Interviewer: The target is a cation transporter from Peptostreptococcaceae, possibly one domain of it.

Target sequence: MGACSISKKEIILGGLNCAHCAEVINEKVSKLEEIEYCNLNFINKKLTLEIACDSNIDEDLVIKKVIKMINDIEPGLDIKVLRDEKIKNKEVEITLGGLNCAHC

Starting nanobody, numbered sequentially: QVQLAETGGGLVQPGGARTLSCAASESLSSFFYLGWYRQAPGKPRELVAEIFDDSHTDYGDSLKGRFTISRDNAANTVNLQMNNLAPEDTALYYCNAMELEDYRVPNYWGQGTQVTVSS

In silico complex, binder last:
Amino acid sequence: MGACSISKKEIILGGLNCAHCAEVINEKVSKLEEIEYCNLNFINKKLTLEIACDSNIDEDLVIKKVIKMINDIEPGLDIKVLRDEKIKNKEVEITLGGLNCAHC
Amino acid sequence: QVQLAETGGGLVQPGGARTLSCAASESLSSFFYLGWYRQAPGKPRELVAEIFDDSHTDYGDSLKGRFTISRDNAANTVNLQMNNLAPEDTALYYCNAMELEDYRVPNYWGQGTQVTVSS
């Protein structure tokens, strides 16, 4: 098995004003097989997703499915997809290889 | 400013067929999502049919087999073929389109076209 990294996506749900609709969105999106983490913050209208680590998953299609699911629950929202950071689990392991000598 | 314009509505006899068309002011390739919705008086708006840019389609409950969504790239329209129409299909039919841009997902609606199936 090759190494892979979890993809974090943030989506802003402009115009979201129904707390019940927000609960339904969070519940239904979290049930998608491709989604390992889902949290909808109603105060800042931000949906945070972590997409499963699988080389066969098309992340763009997953986002399109999520956008469509949101539109089914509350049509007419102004949805904005924010850019994410792709390589989170590698941040703590960056070292200068071969430069970690005892003299230094 | 994308504009969507629906045509093809009107009065239809029970059991009849009709094709609705939605013309867009931009190329259909700009949209990752195109859909048809309908709303009857006193009822919520509901999905009729949808098509994604990868050609994945889906339909509202109990509409499969009677309704078909398609793109006509030459005419720059998304079309809804409706067969075996019944009075319960009477509604205002709306076209919907969504774009996917960096940090934005613009969402457009047409004004709708009325389909009335006589009783």

Designer: Every structure and effect on binding here comes from computation, not experiment.

Interviewer: What does arginine in place of the binder's Asp102, in CDR3, do?

Designer: It is predicted to be harmless. The salt bridge to target Arg83 goes, and arginine only grazes target Ile79 in a shifted pose. The starting design remains the reference.

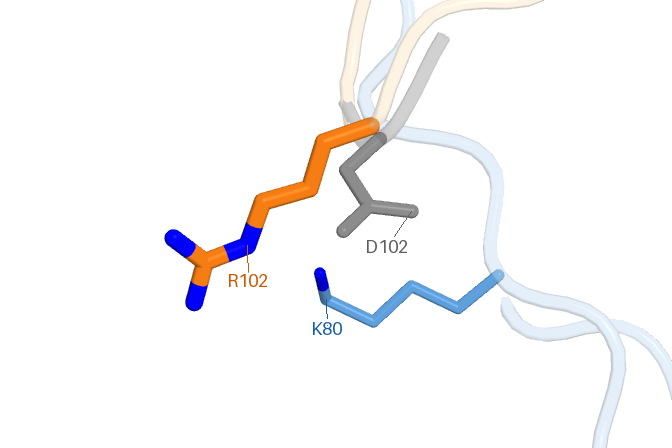
Arginine replacing Asp102 near target Lys80, with the old side chain gray, the new orange and the target blue. In every panel, a dashed line is a polar contact in that particular model; the description keeps to bonds found in a majority of the models.

Interviewer: What about phenylalanine in place of Tyr33, isoleucine for Met98, proline for Arg104 and glutamine for Asn107?

Designer: Together they are predicted to be very harmful. The original residues touch target Lys68, Ile67, Asn71 and Lys80, but this design has no reliable placement, so no single mutation can be blamed.

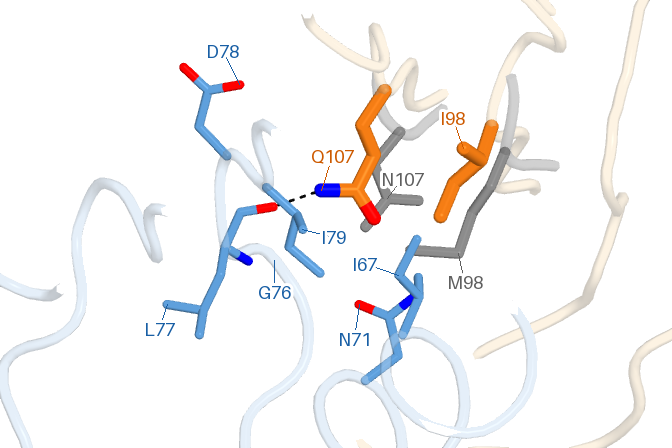
Glutamine replacing Asn107 and isoleucine replacing Met98, near target Ile67, Asn71 and Ile79.

Interviewer: And leucine in place of Met98, alone?

Designer: That is predicted to be helpful and becomes the reference. This CDR3 position trades target Ile67 and Asn71 for Lys68, while binder Asp54 reaches target Leu61. The less flexible leucine may sit better against the helix.

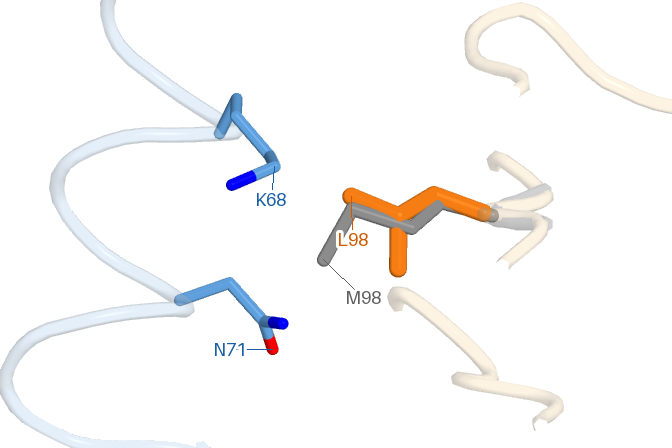
Leucine replacing Met98, near target Lys68 and Asn71.

Interviewer: Histidine in place of Phe32, leucine for Phe52, lysine for Leu98 and tyrosine for Val105?

Designer: The prediction is very harmful, with no trustworthy pose. All four original residues rest on the target's helix between Leu61 and Lys68. A new lysine beside target Lys68 could be repelled, though its effect isn't isolated.

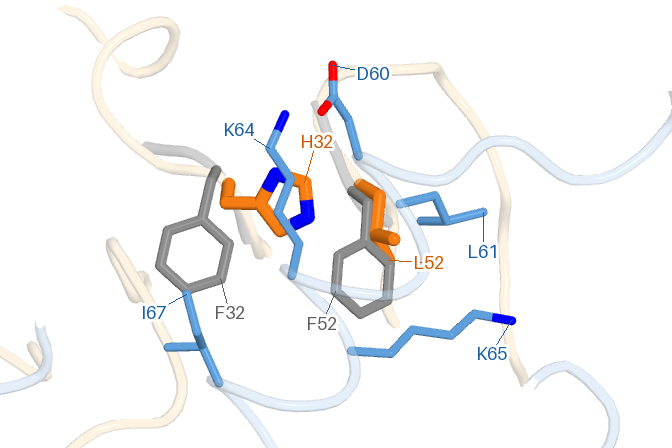
Leucine replacing Phe52 and histidine replacing Phe32, near target Leu61, Lys64 and Ile67.

Interviewer: Aspartate in place of Tyr33, in CDR1?

Designer: This mutation alone is predicted to be very harmful, leaving the pose uncertain. Tyrosine lies against target Lys68. Despite the opposite charge, a short aspartate probably cannot cover the lysine's hydrocarbon stem.

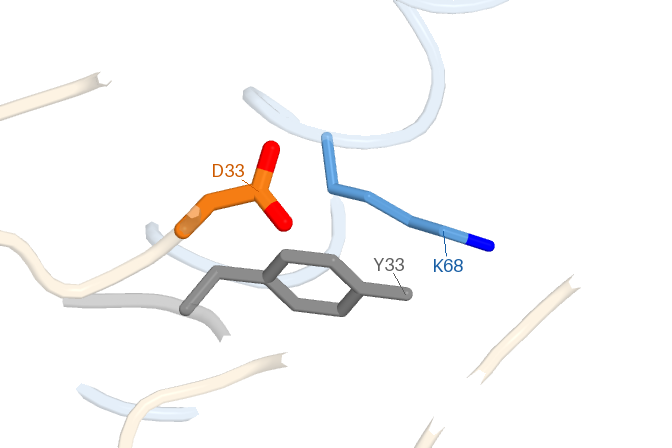
Aspartate replacing Tyr33, near target Lys68.

Interviewer: Leucine in place of Phe32, proline for Asp102 and tryptophan for Arg104?

Designer: Very harmful, by prediction, and no dependable pose emerges. In the reference, Phe32 leans on target Lys64, while the other two contribute little contact. Losing the ring or constraining CDR3 with proline could be responsible.

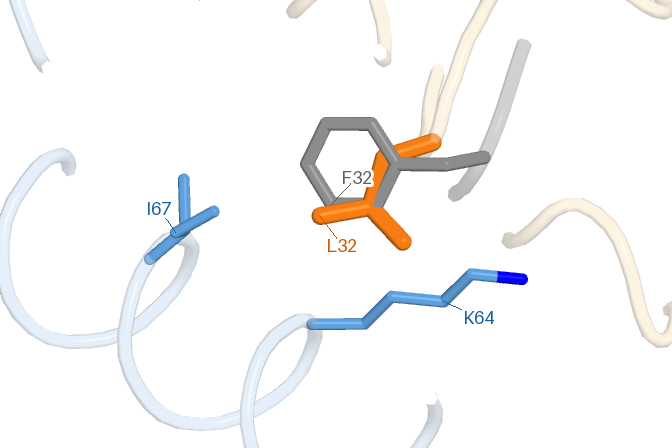
Leucine replacing Phe32, near target Lys64 and Ile67.

Interviewer: Leucine in place of Tyr33, glutamate for Asp53 and glycine for His56?

Designer: These are predicted to be very helpful, and all enter the reference. Leu33 still covers target Lys68. In CDR2, the longer Glu53 keeps the salt bridge to target Lys64, while Gly56 gives up target Leu61 and Lys65. The pose shifts: framework Tyr37 swaps its hydrogen bond with target Lys68 for bonds to Asn71, and binder Asp54 leaves the like-charged target Asp58. The mutations share the credit.

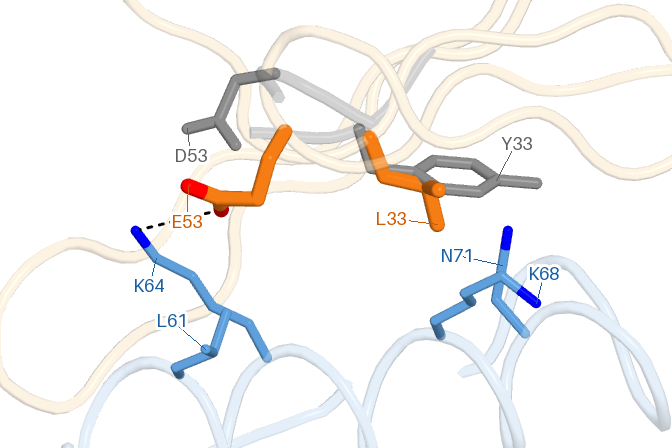
Glutamate replacing Asp53 and leucine replacing Tyr33, near target Leu61, Lys64 and Lys68.

Interviewer: Isoleucine in place of Ser30?

Designer: It is predicted to be harmless, and is not kept. Neither side chain at this CDR1 position holds a contact with the target.

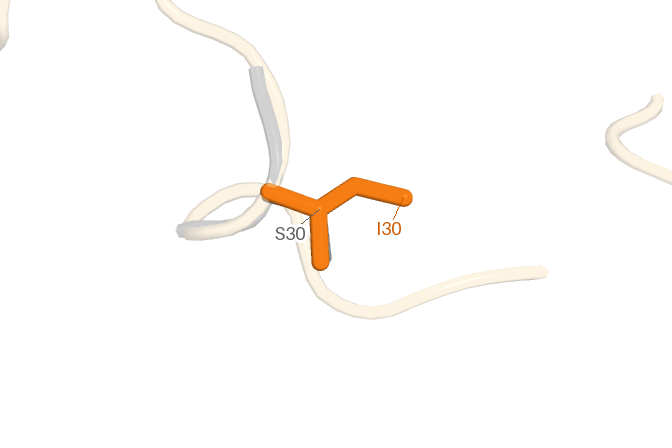
Isoleucine replacing Ser30, with no target residue close enough to draw.

Interviewer: Tyrosine in place of Glu101, in CDR3?

Designer: The predicted effect is harmful. Neither residue steadily touches the target, so the cause may be indirect: binder Asn107 loses its hydrogen bond to target Asn71.

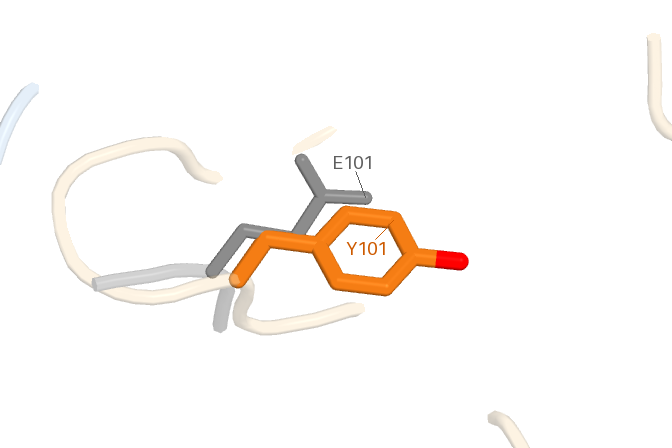
Tyrosine replacing Glu101, with no target residue close enough to draw.

Interviewer: What if that mutation comes with tyrosine in place of Leu100, isoleucine for Arg104 and asparagine for Pro106?

Designer: This CDR3 set is predicted to be helpful and forms the new reference. Leu100 touches only target Lys64, whereas Tyr100 spans Asp60, Ile63, Lys64, Ile67 and Val81. The other three make no lasting contact. Binder Asp102 pairs with target Arg83 and binder Tyr103 bonds to target Lys9, although backbone hydrogen bonds to target Ile79 and Val81 disappear. The ring is a plausible contributor, but this design doesn't isolate it.

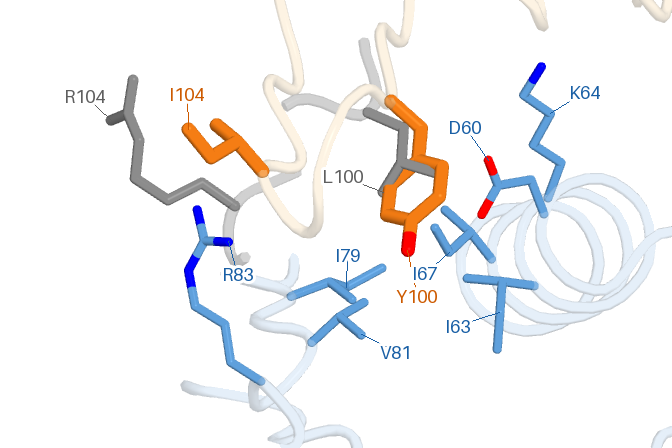
Tyrosine replacing Leu100 and isoleucine replacing Arg104, near target Ile63, Ile67, Ile79 and Val81.

Interviewer: Asparagine in place of Phe52, serine for Asn96, isoleucine for Leu98 and arginine for Tyr103?

Designer: They are predicted to be very harmful. Position 52 leaves the helix and Ser96 loses the bond to target Asn71, though Ile98 adds target Ile67. Arg103 forfeits hydrogen bonds to target Lys9 and Asp84 and puts positive charge beside target Arg83. Several of these changes may matter.

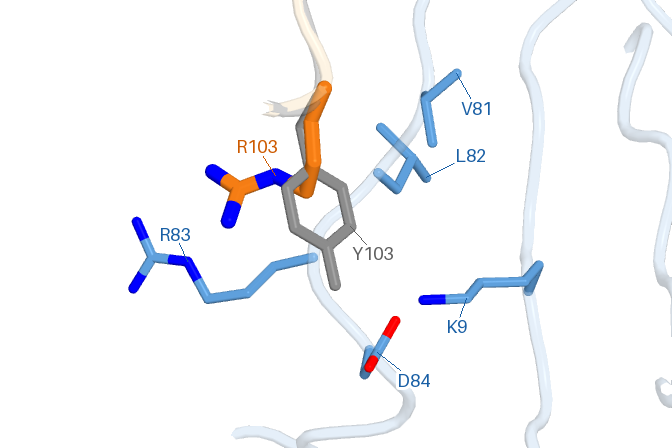
Arginine replacing Tyr103, near target Lys9, Arg83 and Asp84.

Interviewer: Arginine in place of Phe52, tryptophan for the binder's Asp58, valine for Tyr100 and glutamine for Tyr103?

Designer: This design is predicted to be very harmful and has no credible pose. It removes three contacting rings and Asp58's salt bridge to target Lys68, so the causes can't be separated.

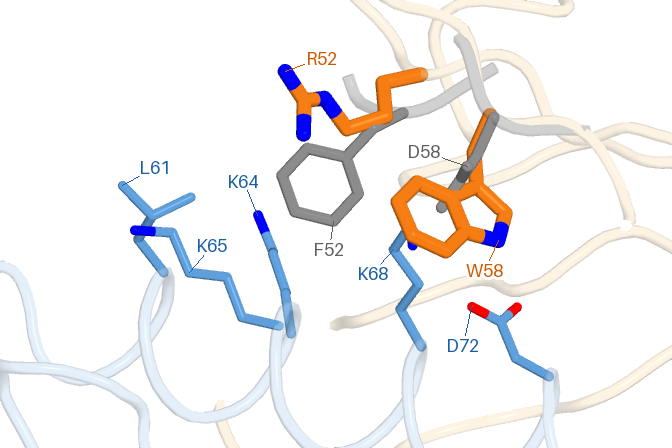
Arginine replacing Phe52 and tryptophan replacing Asp58, near target Lys64, Lys65 and Lys68.

Interviewer: Glycine in place of Asp102?

Designer: Harmless, the prediction says, and the reference stands. The salt bridge and backbone bond to target Arg83 go, as does binder Tyr103's bond to target Lys9. These links appear dispensable.

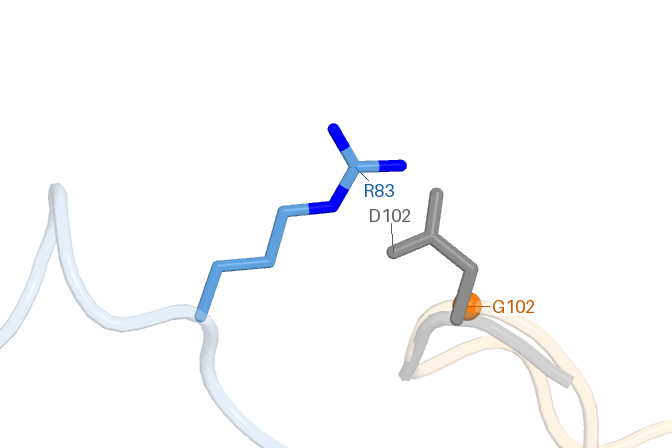
Glycine replacing Asp102, near target Arg83.

Interviewer: Glutamine in place of Tyr100?

Designer: That is predicted to be harmful. Glutamine merely brushes target Lys64, Ile67 and Val81, suggesting that a slim, polar side chain fills this largely hydrophobic patch poorly.

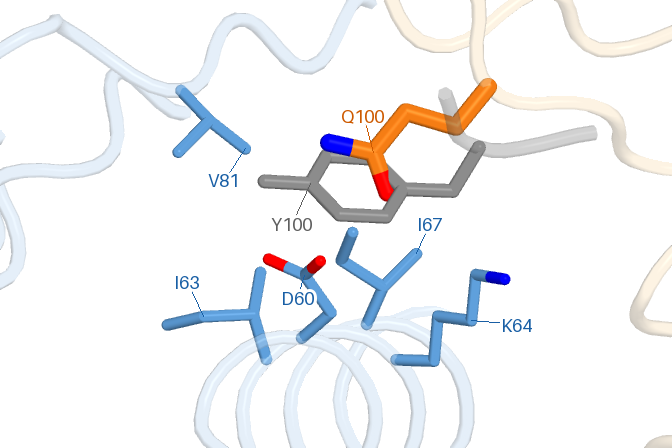
Glutamine replacing Tyr100, near target Ile63, Ile67 and Val81.

Interviewer: Tyrosine in place of Leu33, leucine for Phe52 and leucine for Glu99?

Designer: The combination is predicted to be very harmful. Tyr33 adds a hydrogen bond to target Asp72, but Leu52 retains only target Lys68, and position 99 stays out of contact. Binder Glu50 stops packing against Lys68 and binder Asp58 loses its salt bridge there, so the bulkier tyrosine may disturb that cluster.

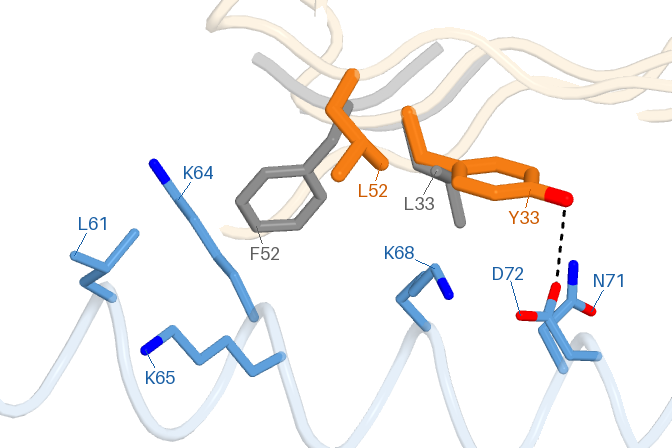
Leucine replacing Phe52 and tyrosine replacing Leu33, near target Lys64, Lys68 and Asp72.

Interviewer: Tryptophan in place of Phe32, valine for Phe52, aspartate for Glu53 and tryptophan for Asp58?

Designer: These are predicted to be harmful. Both tryptophans and the valine touch target Lys68, but the salt bridges from position 53 to target Lys64 and from 58 to Lys68 vanish. The new packing may not compensate.

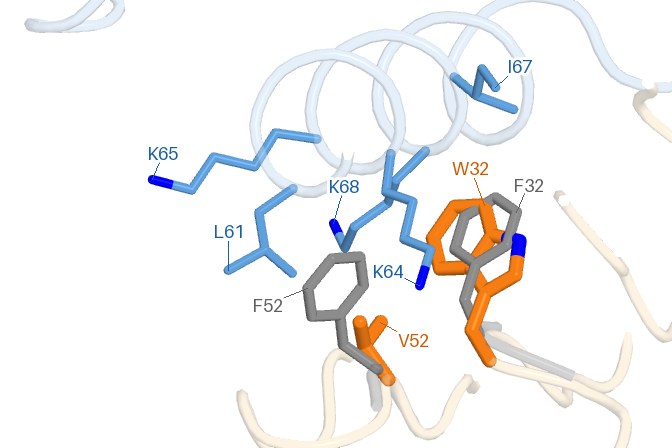
Tryptophan replacing Phe32 and valine replacing Phe52, near target Lys64, Ile67 and Lys68.

Interviewer: Glutamate in place of Tyr100?

Designer: It is predicted to be very harmful. The ring's packing is lost and a negative charge sits near target Asp60, which probably explains why it fares worse than glutamine.

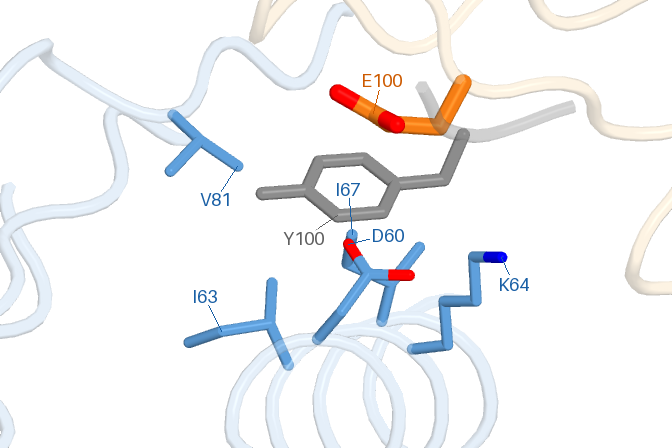
Glutamate replacing Tyr100, near target Asp60, Ile63 and Ile67.

Interviewer: Phenylalanine in place of Tyr100?

Designer: This is predicted to be harmless, and tyrosine stays. Phenylalanine covers the same target residues, so the ring seems to matter and the hydroxyl little.

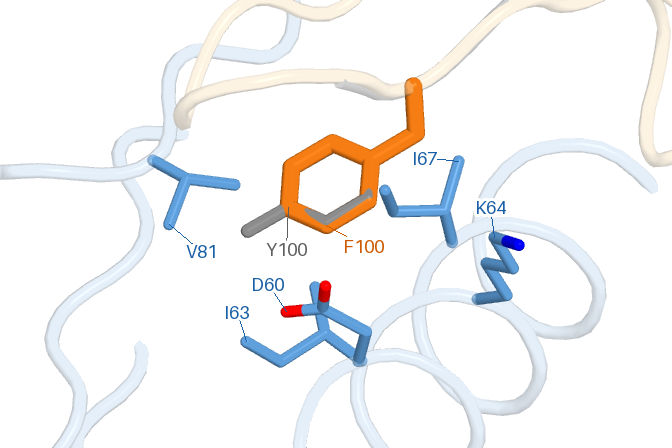
Phenylalanine replacing Tyr100, near target Ile63, Ile67 and Val81.

Interviewer: Aspartate in place of Phe52?

Designer: It too is predicted to be harmless, leaving the reference unchanged. Packing on target Leu61, Lys64, Lys65 and Lys68 disappears, while binder Leu98 gains target Ile67. The contacts don't explain this tolerance, but it cautions against blaming earlier setbacks on losing Phe52 alone.

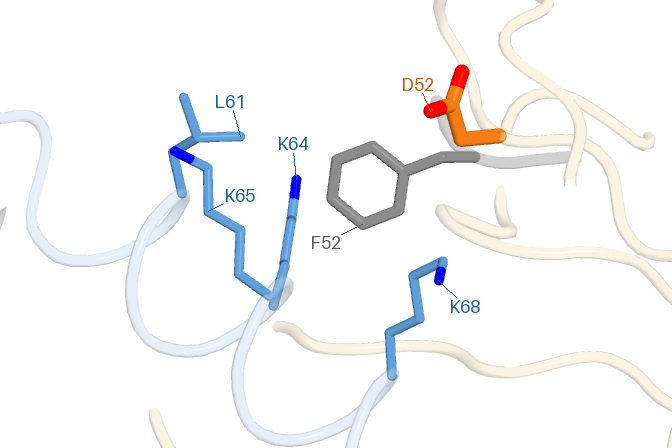
Aspartate replacing Phe52, near target Leu61, Lys64, Lys65 and Lys68.

Interviewer: Which design comes out best?

Designer: The one carrying Leu33, Glu53, Gly56, Leu98, Tyr100, Tyr101, Ile104 and Asn106. It has a confidently modelled interface and is predicted to bind far better than the start.

Its sequence: QVQLAETGGGLVQPGGARTLSCAASESLSSFFLLGWYRQAPGKPRELVAEIFEDSGTDYGDSLKGRFTISRDNAANTVNLQMNNLAPEDTALYYCNALEYYDYIVNNYWGQGTQVTVSS

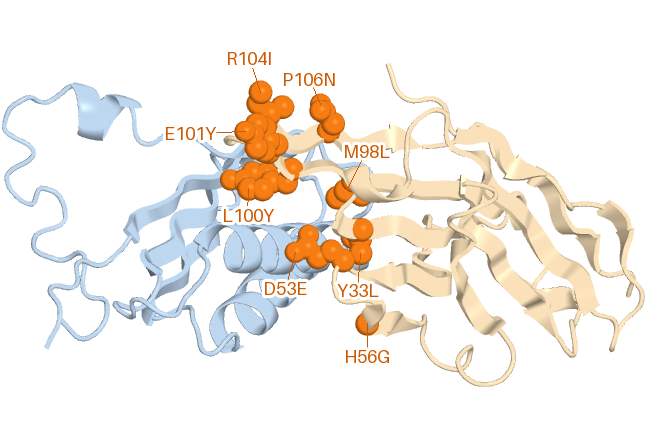
The final complex, with the target pale blue, the binder pale orange and mutated side chains as orange spheres.

Interviewer: What does this target want from a binder?

Designer: Most clearly, the predictions favor an aromatic ring at binder position 100, over target Ile63, Ile67 and Val81. They favor leucine over methionine at 98, and hydrophobic cover for target Lys68 from position 33.

Less directly, they favor acids at binder positions 50, 53 and 58 facing target Lys64 and Lys68, and hydrogen bonds to target Asn71 from binder Tyr37, Asn96 and Asn107. Binder Phe32, Tyr103 and Val105 add packing, though none is changed alone. Positions 30, 52 and 102 tolerate the single mutations tried.

The predictions argue against aspartate at 33, glutamine or especially glutamate at 100, and tyrosine at 101 on its own. Positive charge at 103, beside target Arg83, is also suspect.